The target is acylphosphatase, with this sequence: MYAIISGRVQGVFFRVNTKNKAYELGLTGWVKNRWDGKVEVACEGAKEKIDKMLEWLKKGPKYAKVTNVEHYFDVKEEGFQDFEIVF

The starting binder is an antibody Fv: VH: QVQLQQSGPRLVRPSQTLSLTCAISGDSINKEGTFWSWIRQSPSRGLEWLGRTTYDDIWFDDYAVSVKSRITVNPDTSRNQFTLQLNSVTPEDTALYYCARDNDQDSLSASGFDYWGQGTLVTVSS VL: QSALTQPASVSGSPGQSITISCTGTSSDIGYNDYVSWYQQHPDKAPKVLLYEVSKRPSGVSSRFSGSKSGNTASLTISGLQAEDQADYHCSSLNSNNKDVFGGGTKLTVL

A model of the two together, with the target as the first chain:
Amino acid sequence: MYAIISGRVQGVFFRVNTKNKAYELGLTGWVKNRWDGKVEVACEGAKEKIDKMLEWLKKGPKYAKVTNVEHYFDVKEEGFQDFEIVF
Amino acid sequence: QVQLQQSGPRLVRPSQTLSLTCAISGDSINKEGTFWSWIRQSPSRGLEWLGRTTYDDIWFDDYAVSVKSRITVNPDTSRNQFTLQLNSVTPEDTALYYCARDNDQDSLSASGFDYWGQGTLVTVSS
Amino acid sequence: QSALTQPASVSGSPGQSITISCTGTSSDIGYNDYVSWYQQHPDKAPKVLLYEVSKRPSGVSSRFSGSKSGNTASLTISGLQAEDQADYHCSSLNSNNKDVFGGGTKLTVL
């Protein structure tokens, strides 16, 4: 899955919490902040676990205010070995 | 052990700027998953959250609507401390001021405002 | 004018259970589960008792429990002890991601 999260999503530890959630769900991939104030996520794993990540991304961490989650399921599998915060 | 040590003047004249400092030991001000807040307490208003700062690649701030036009919270990584500046004070700003730490819910140490400073009673009077 | 409404005072005898209410709106208590409770002894800073409605930090007694229904959160103290005599504050994260507090409740242990 590839997702773009909009709202007040930077400066609220969105990336750290996404990494922790991915670890909990057993997902691999990455998360990063965009220059335009959005957050990008790519994750790979079981469909059920990806669906749970998507539901979490719509809510975000405590101090986030998510206004939109643009998401795509049919993305090329990269074979990520871990889940990383990228810069 | 995390400790928050406050300092600053206890008497401020109306229209001046209230400035308080919170020094952090046992933790780093730029630690991931951590927010640093100022909260005040008065008999008439109880506890009132004023604002916070956090480091998430860059510094981010958020302020209570009631003080947004007058407040600044400034981090200082070199001294491992953060300051409150409240401009144009009135007697209604007389309160016991606290600094406090808050962690995110998904962090291993997330627990609301888990560490507080000792408090600084600030009187705004002529 | 506190954003959240608490009773000004409650009392109970040693060994009893008491409940303190915290009532807000659909924009705060009713909006999410970021509800916390703080204990404050005289001349001391507040200490977190519960977060996320019902979660206890390490070192907080299981005598403290929390719940929420609609726009009202509740703190229950079972097996009341003399050291429980203190002020109790609720807090909520509102729909604008601002922290708001109740007015506080003074608990007297008889």

All structures and outcomes here are computed rather than measured, with the effect of each substitution inferred from how a structure prediction model rates the interface.

We begin with heavy Arg52Lys in CDR-H2, numbering sequentially along each chain, and the substitution is predicted to be neutral. The arginine rests against target Tyr63 but also lies near another positive charge, target Arg8. Lysine avoids that close approach and only grazes the tyrosine, so a small gain may offset a small loss. The starting design remains our reference, the best design so far, on which each variant is built and against which it is judged.

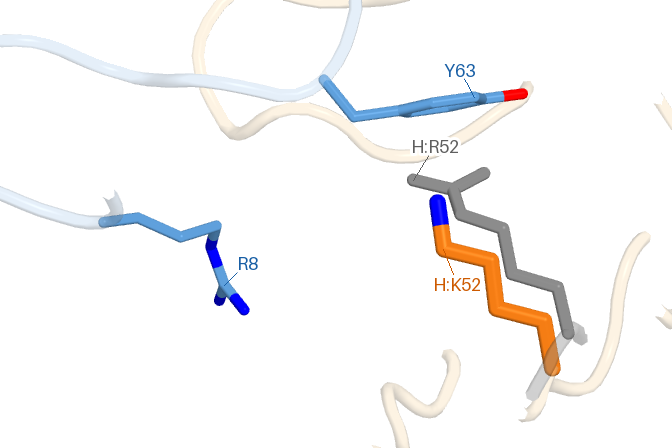
Heavy Arg52Lys beside target Arg8 and Tyr63, with the old side chain in gray, the new one in orange and target residues in blue. The close-ups each come from a single predicted structure, whose polar contacts are dashed; the discussion ignores those that don't recur across predictions.

In the same loop, heavy Asp56Lys is predicted to bind far worse. The aspartate forms a salt bridge with target Arg15 and hydrogen bonds to the backbone of target Gly11 and Phe13. With lysine, the model finds no reliable placement for the antibody. A likely reason is that lysine cannot accept those hydrogen bonds and would repel the arginine.

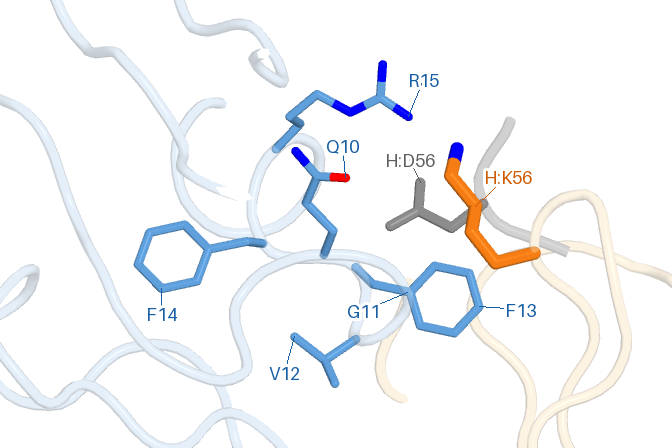
Heavy Asp56Lys with the target stretch from Gln10 to Arg15.

Moving to CDR-H1, heavy Phe35Val leaves predicted binding about the same. The phenylalanine ring lies against target Val12, Phe13 and Tyr63, and valine reaches only the two aromatic residues. Meanwhile, heavy Asp56 gains a hydrogen bond to the backbone of target Val12, and heavy Asp102 stops packing against target Tyr63. These shifts may roughly balance.

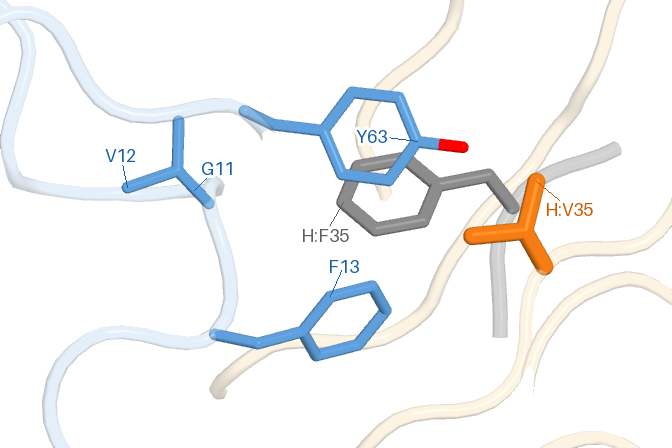
Heavy Phe35Val among target Val12, Phe13 and Tyr63.

Heavy Gly33Trp, also in CDR-H1, is predicted to be neutral. Glycine hardly reaches target Phe13, whereas tryptophan spreads across Val16, Asn17 and Asn20 on a target helix. However, heavy Glu32 loses its contact with target Val16, and heavy Asp56 its hydrogen bond to target Gly11. Covering more surface need not help when existing contacts give way.

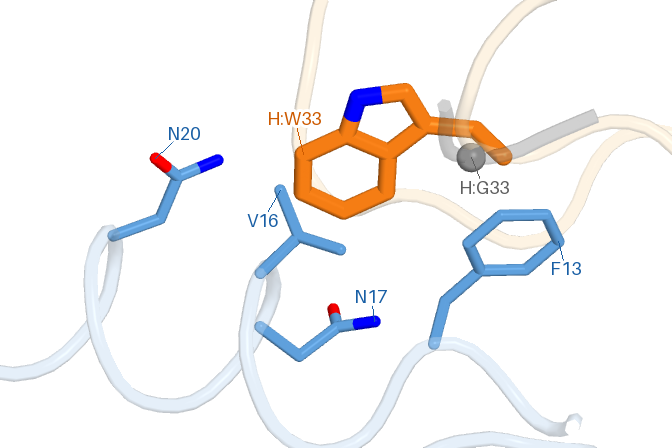
Heavy Gly33Trp with target Phe13, Val16, Asn17 and Asn20.

With heavy Phe35Tyr, predicted binding is essentially unchanged. Tyrosine keeps the contacts with target Phe13 and Tyr63 and gives up target Val12, just as valine does. Its added hydroxyl finds no hydrogen-bond partner on the target, and we keep phenylalanine.

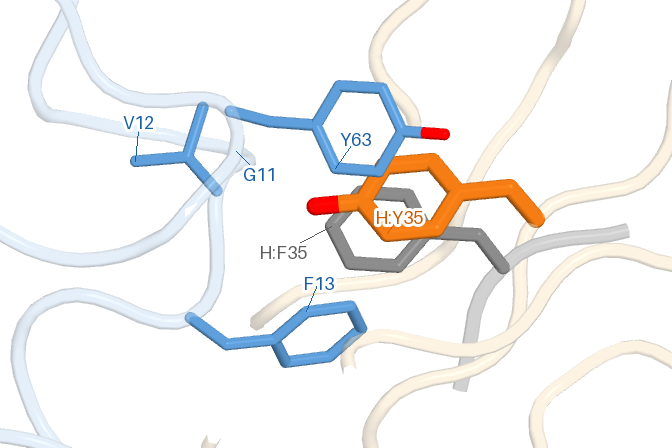
Heavy Phe35Tyr next to target Val12, Phe13 and Tyr63.

In CDR-H3, heavy Asp106Glu makes no appreciable difference to predicted binding. The aspartate only brushes target Asn17, Asn20 and Trp56, and the longer glutamate has no consistent contact at all. With the charge conserved at such a peripheral position, there is probably little at stake.

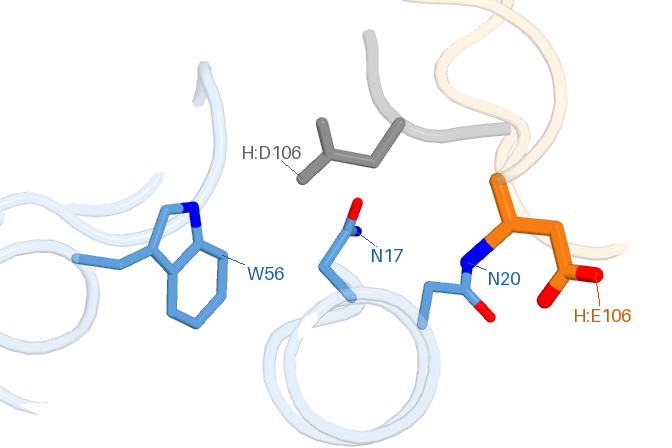
Heavy Asp106Glu with target Asn17, Asn20 and Trp56.

Next is heavy Gly33Met, which is predicted to bind better. Where glycine offers almost nothing, methionine settles against target Phe13 and Val16. Heavy Asp56 loses its hydrogen bond to target Gly11, as it does with tryptophan, but heavy Glu32 keeps its contact. A flexible hydrophobic side chain seems to fit this patch better than a broad, rigid ring. This variant becomes the reference.

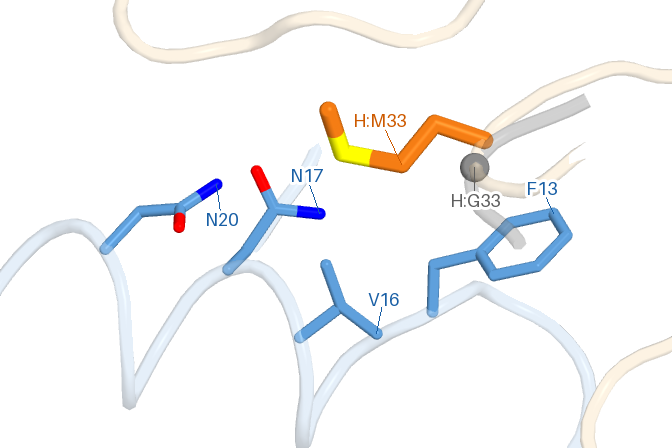
Heavy Gly33Met beside target Phe13, Val16, Asn17 and Asn20.

On that background, heavy Phe35Ile is predicted to be deleterious. Isoleucine holds target Phe13 and Tyr63 but loses target Val12, and heavy Thr54 no longer packs against target Phe13. Losing Val12 is not a sufficient explanation, since the neutral valine and tyrosine variants lose it too. The disturbed neighbor may matter, or the site may be less forgiving with heavy Met33 present.

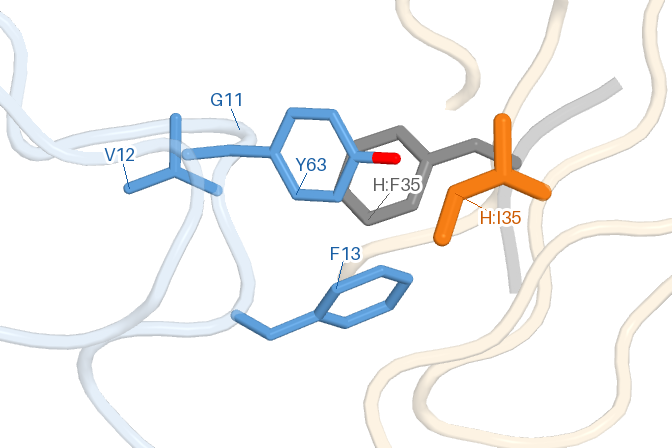
Heavy Phe35Ile among target Val12, Phe13 and Tyr63.

For heavy Asp56Thr, predicted binding is weaker. Threonine still sits against target Gly11 and Phe13, but the hydrogen bond to the Phe13 backbone is gone, as are the salt bridge and a backbone hydrogen bond with target Arg15. Together with the lysine variant, this suggests that the position depends on its carboxylate, and that filling the space is not enough.

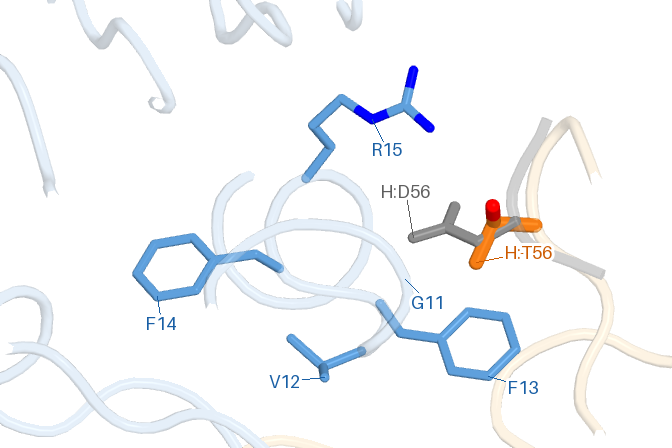
Heavy Asp56Thr with target Gly11, Phe13 and Arg15.

Turning to CDR-L3, light Asn97Lys is predicted to be beneficial. Asparagine contacts target Arg8 and Tyr63 and hydrogen bonds to the tyrosine's backbone. Lysine instead runs along target Tyr63, Ala64 and Lys65, and hydrogen bonds to the backbone of target Lys62 and Ala64. Its long reach probably lets the amino group find backbone carbonyls, even among positive neighbors. We carry it into the reference.

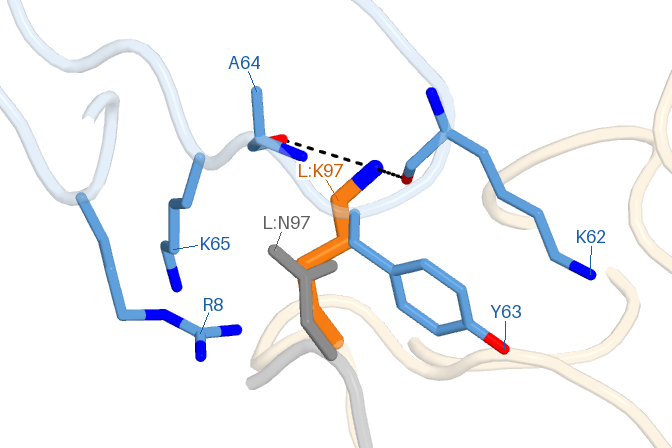
Light Asn97Lys with target Arg8 and the loop from Lys62 to Lys65.

Back in CDR-H2, heavy Thr54Asp gives stronger predicted binding. Both residues pack against target Phe13, and the other changes are losses: heavy Glu32 leaves that same ring, and light Asn96 drops a hydrogen bond to target Lys65. The contacts therefore do not explain the gain. An extra negative charge may suit a site rich in arginine and lysine, although no new salt bridge appears. The aspartate joins the reference.

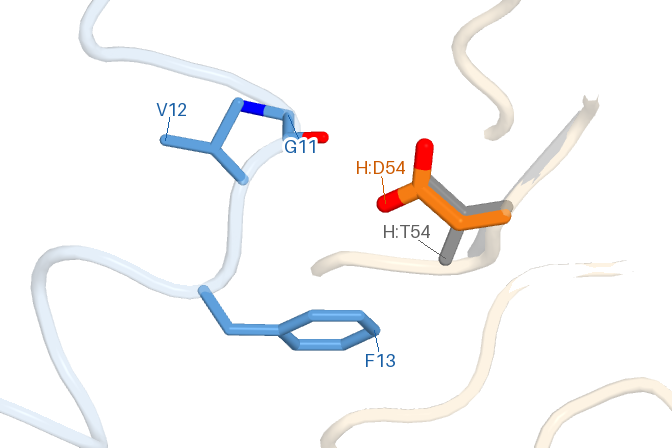
Heavy Thr54Asp beside target Gly11, Val12 and Phe13.

Light Leu93Val, in CDR-L3, is predicted to be neutral. Leucine touches both Lys62 and Tyr63 of the target, while the shorter valine reaches only the tyrosine. Light Asp99 picks up packing against that ring, which may compensate. The reference keeps leucine.

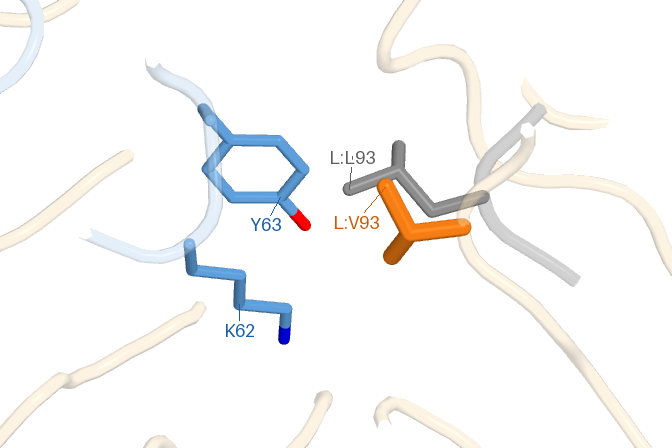
Light Leu93Val next to target Lys62 and Tyr63.

With heavy Glu32Arg in CDR-H1, predicted binding is much weaker. Either side chain lies against target Val16, and the only contact lost is a backbone hydrogen bond between heavy Asp56 and target Arg15. That seems too little for so large an effect. A plausible cause is the charge reversal, which puts a positive group near an already positive target surface.

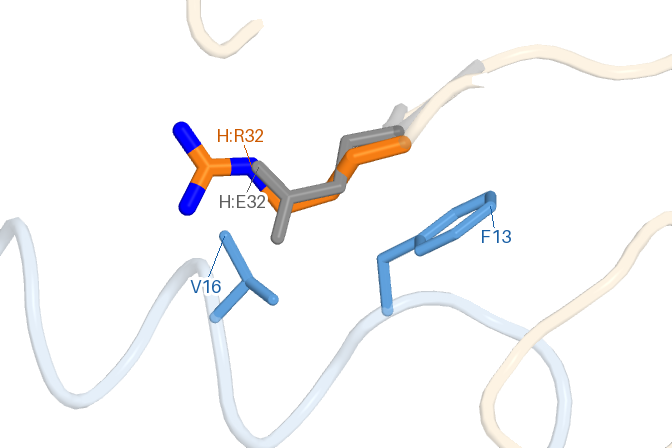
Heavy Glu32Arg with target Phe13 and Val16.

Light Ser95Thr, in CDR-L3, is predicted to bind about as well as the reference. Serine makes a backbone hydrogen bond with target Lys65, which threonine merely skims. The adjacent light Asn96 regains its own hydrogen bond to that lysine, so one link appears to stand in for another. Serine stays.

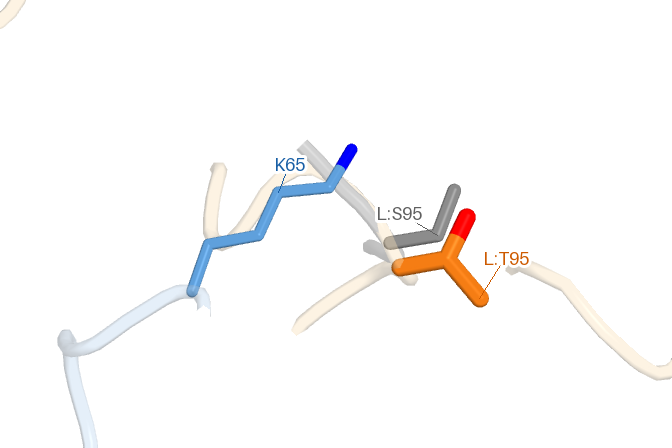
Light Ser95Thr beside target Lys65.

Light Lys97Asn restores the starting residue and is predicted to be deleterious. Asparagine hydrogen bonds to target Arg8 and contacts target Tyr63, but the bonds to the backbone of target Lys62 and Ala64 disappear. Target Arg8 also loses a backbone hydrogen bond with heavy Asp61 and packing with heavy Asp62. A recovered bond from light Asn96 to target Lys65 apparently cannot make up for this, and we keep lysine.

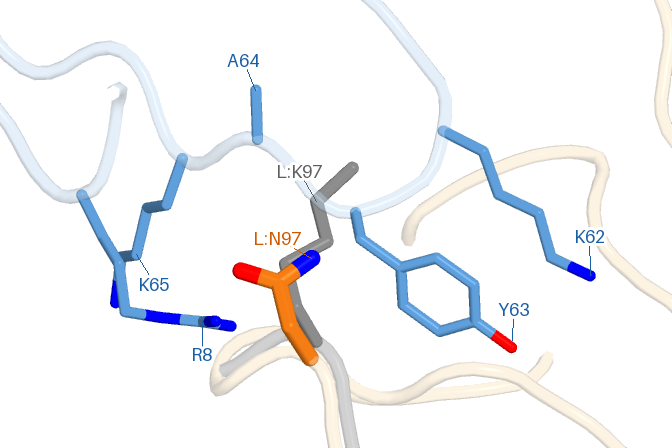
Light Lys97Asn with target Arg8, Lys62, Tyr63, Ala64 and Lys65.

Heavy Phe35Trp is predicted to bind worse. Tryptophan touches the same target residues as phenylalanine, Val12, Phe13 and Tyr63, so the contacts give no clear reason. The larger ring may fit less comfortably between the two target loops. Phenylalanine stays.

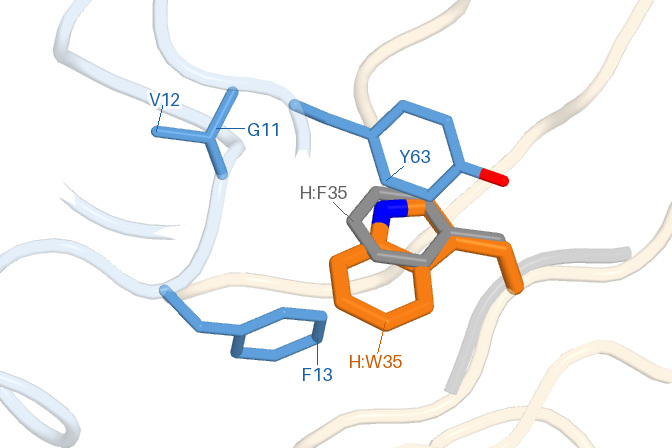
Heavy Phe35Trp among target Val12, Phe13 and Tyr63.

The best design overall combines heavy Gly33Met/Thr54Asp with light Asn97Lys, and it is predicted to bind far better than the start, with a confidently modelled interface.

Its sequence is: VH: QVQLQQSGPRLVRPSQTLSLTCAISGDSINKEMTFWSWIRQSPSRGLEWLGRTDYDDIWFDDYAVSVKSRITVNPDTSRNQFTLQLNSVTPEDTALYYCARDNDQDSLSASGFDYWGQGTLVTVSS VL: QSALTQPASVSGSPGQSITISCTGTSSDIGYNDYVSWYQQHPDKAPKVLLYEVSKRPSGVSSRFSGSKSGNTASLTISGLQAEDQADYHCSSLNSNKKDVFGGGTKLTVL

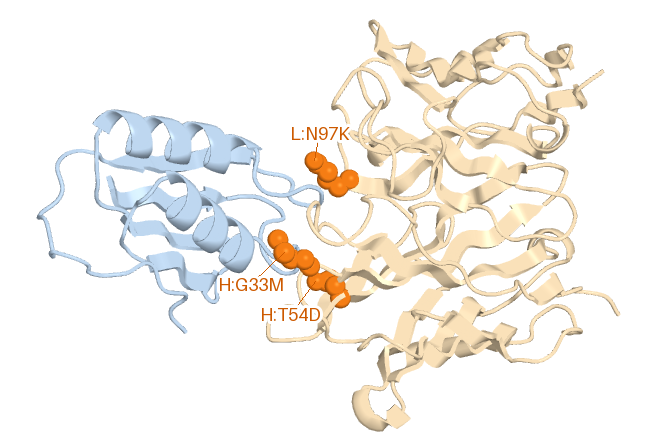
The whole final complex, with the target in pale blue, the binder in pale orange and the side chains that differ from the start as orange spheres.

So what does this target want from a binder? Around target Gly11 to Val16, the predictions favor acidic residues alongside hydrophobic packing. Heavy Asp56 ties the loop backbone and target Arg15 to the antibody, aspartate is preferred to threonine at heavy 54, and glutamate is strongly preferred to arginine at heavy 32. Methionine at heavy 33 covers target Phe13 and Val16, while phenylalanine at heavy 35 spans target Phe13 and Tyr63, and no replacement tried improves on it.

Along target Lys62 to Lys65, the predictions favor a long hydrogen-bond donor, lysine, at light 97 to reach the backbone. In the model, heavy Asp102 and heavy Asp62 form salt bridges with target Lys62 and Arg8 respectively, and light Asp99 hydrogen bonds to target Tyr63, though no variant tests these three.

Conservative substitutions at heavy 52 and 106 and light 93 and 95 are predicted to matter little. The predictions argue against isoleucine or tryptophan at heavy 35, against removing the carboxylate at heavy 56, and above all against a positive charge at heavy 32 or 56.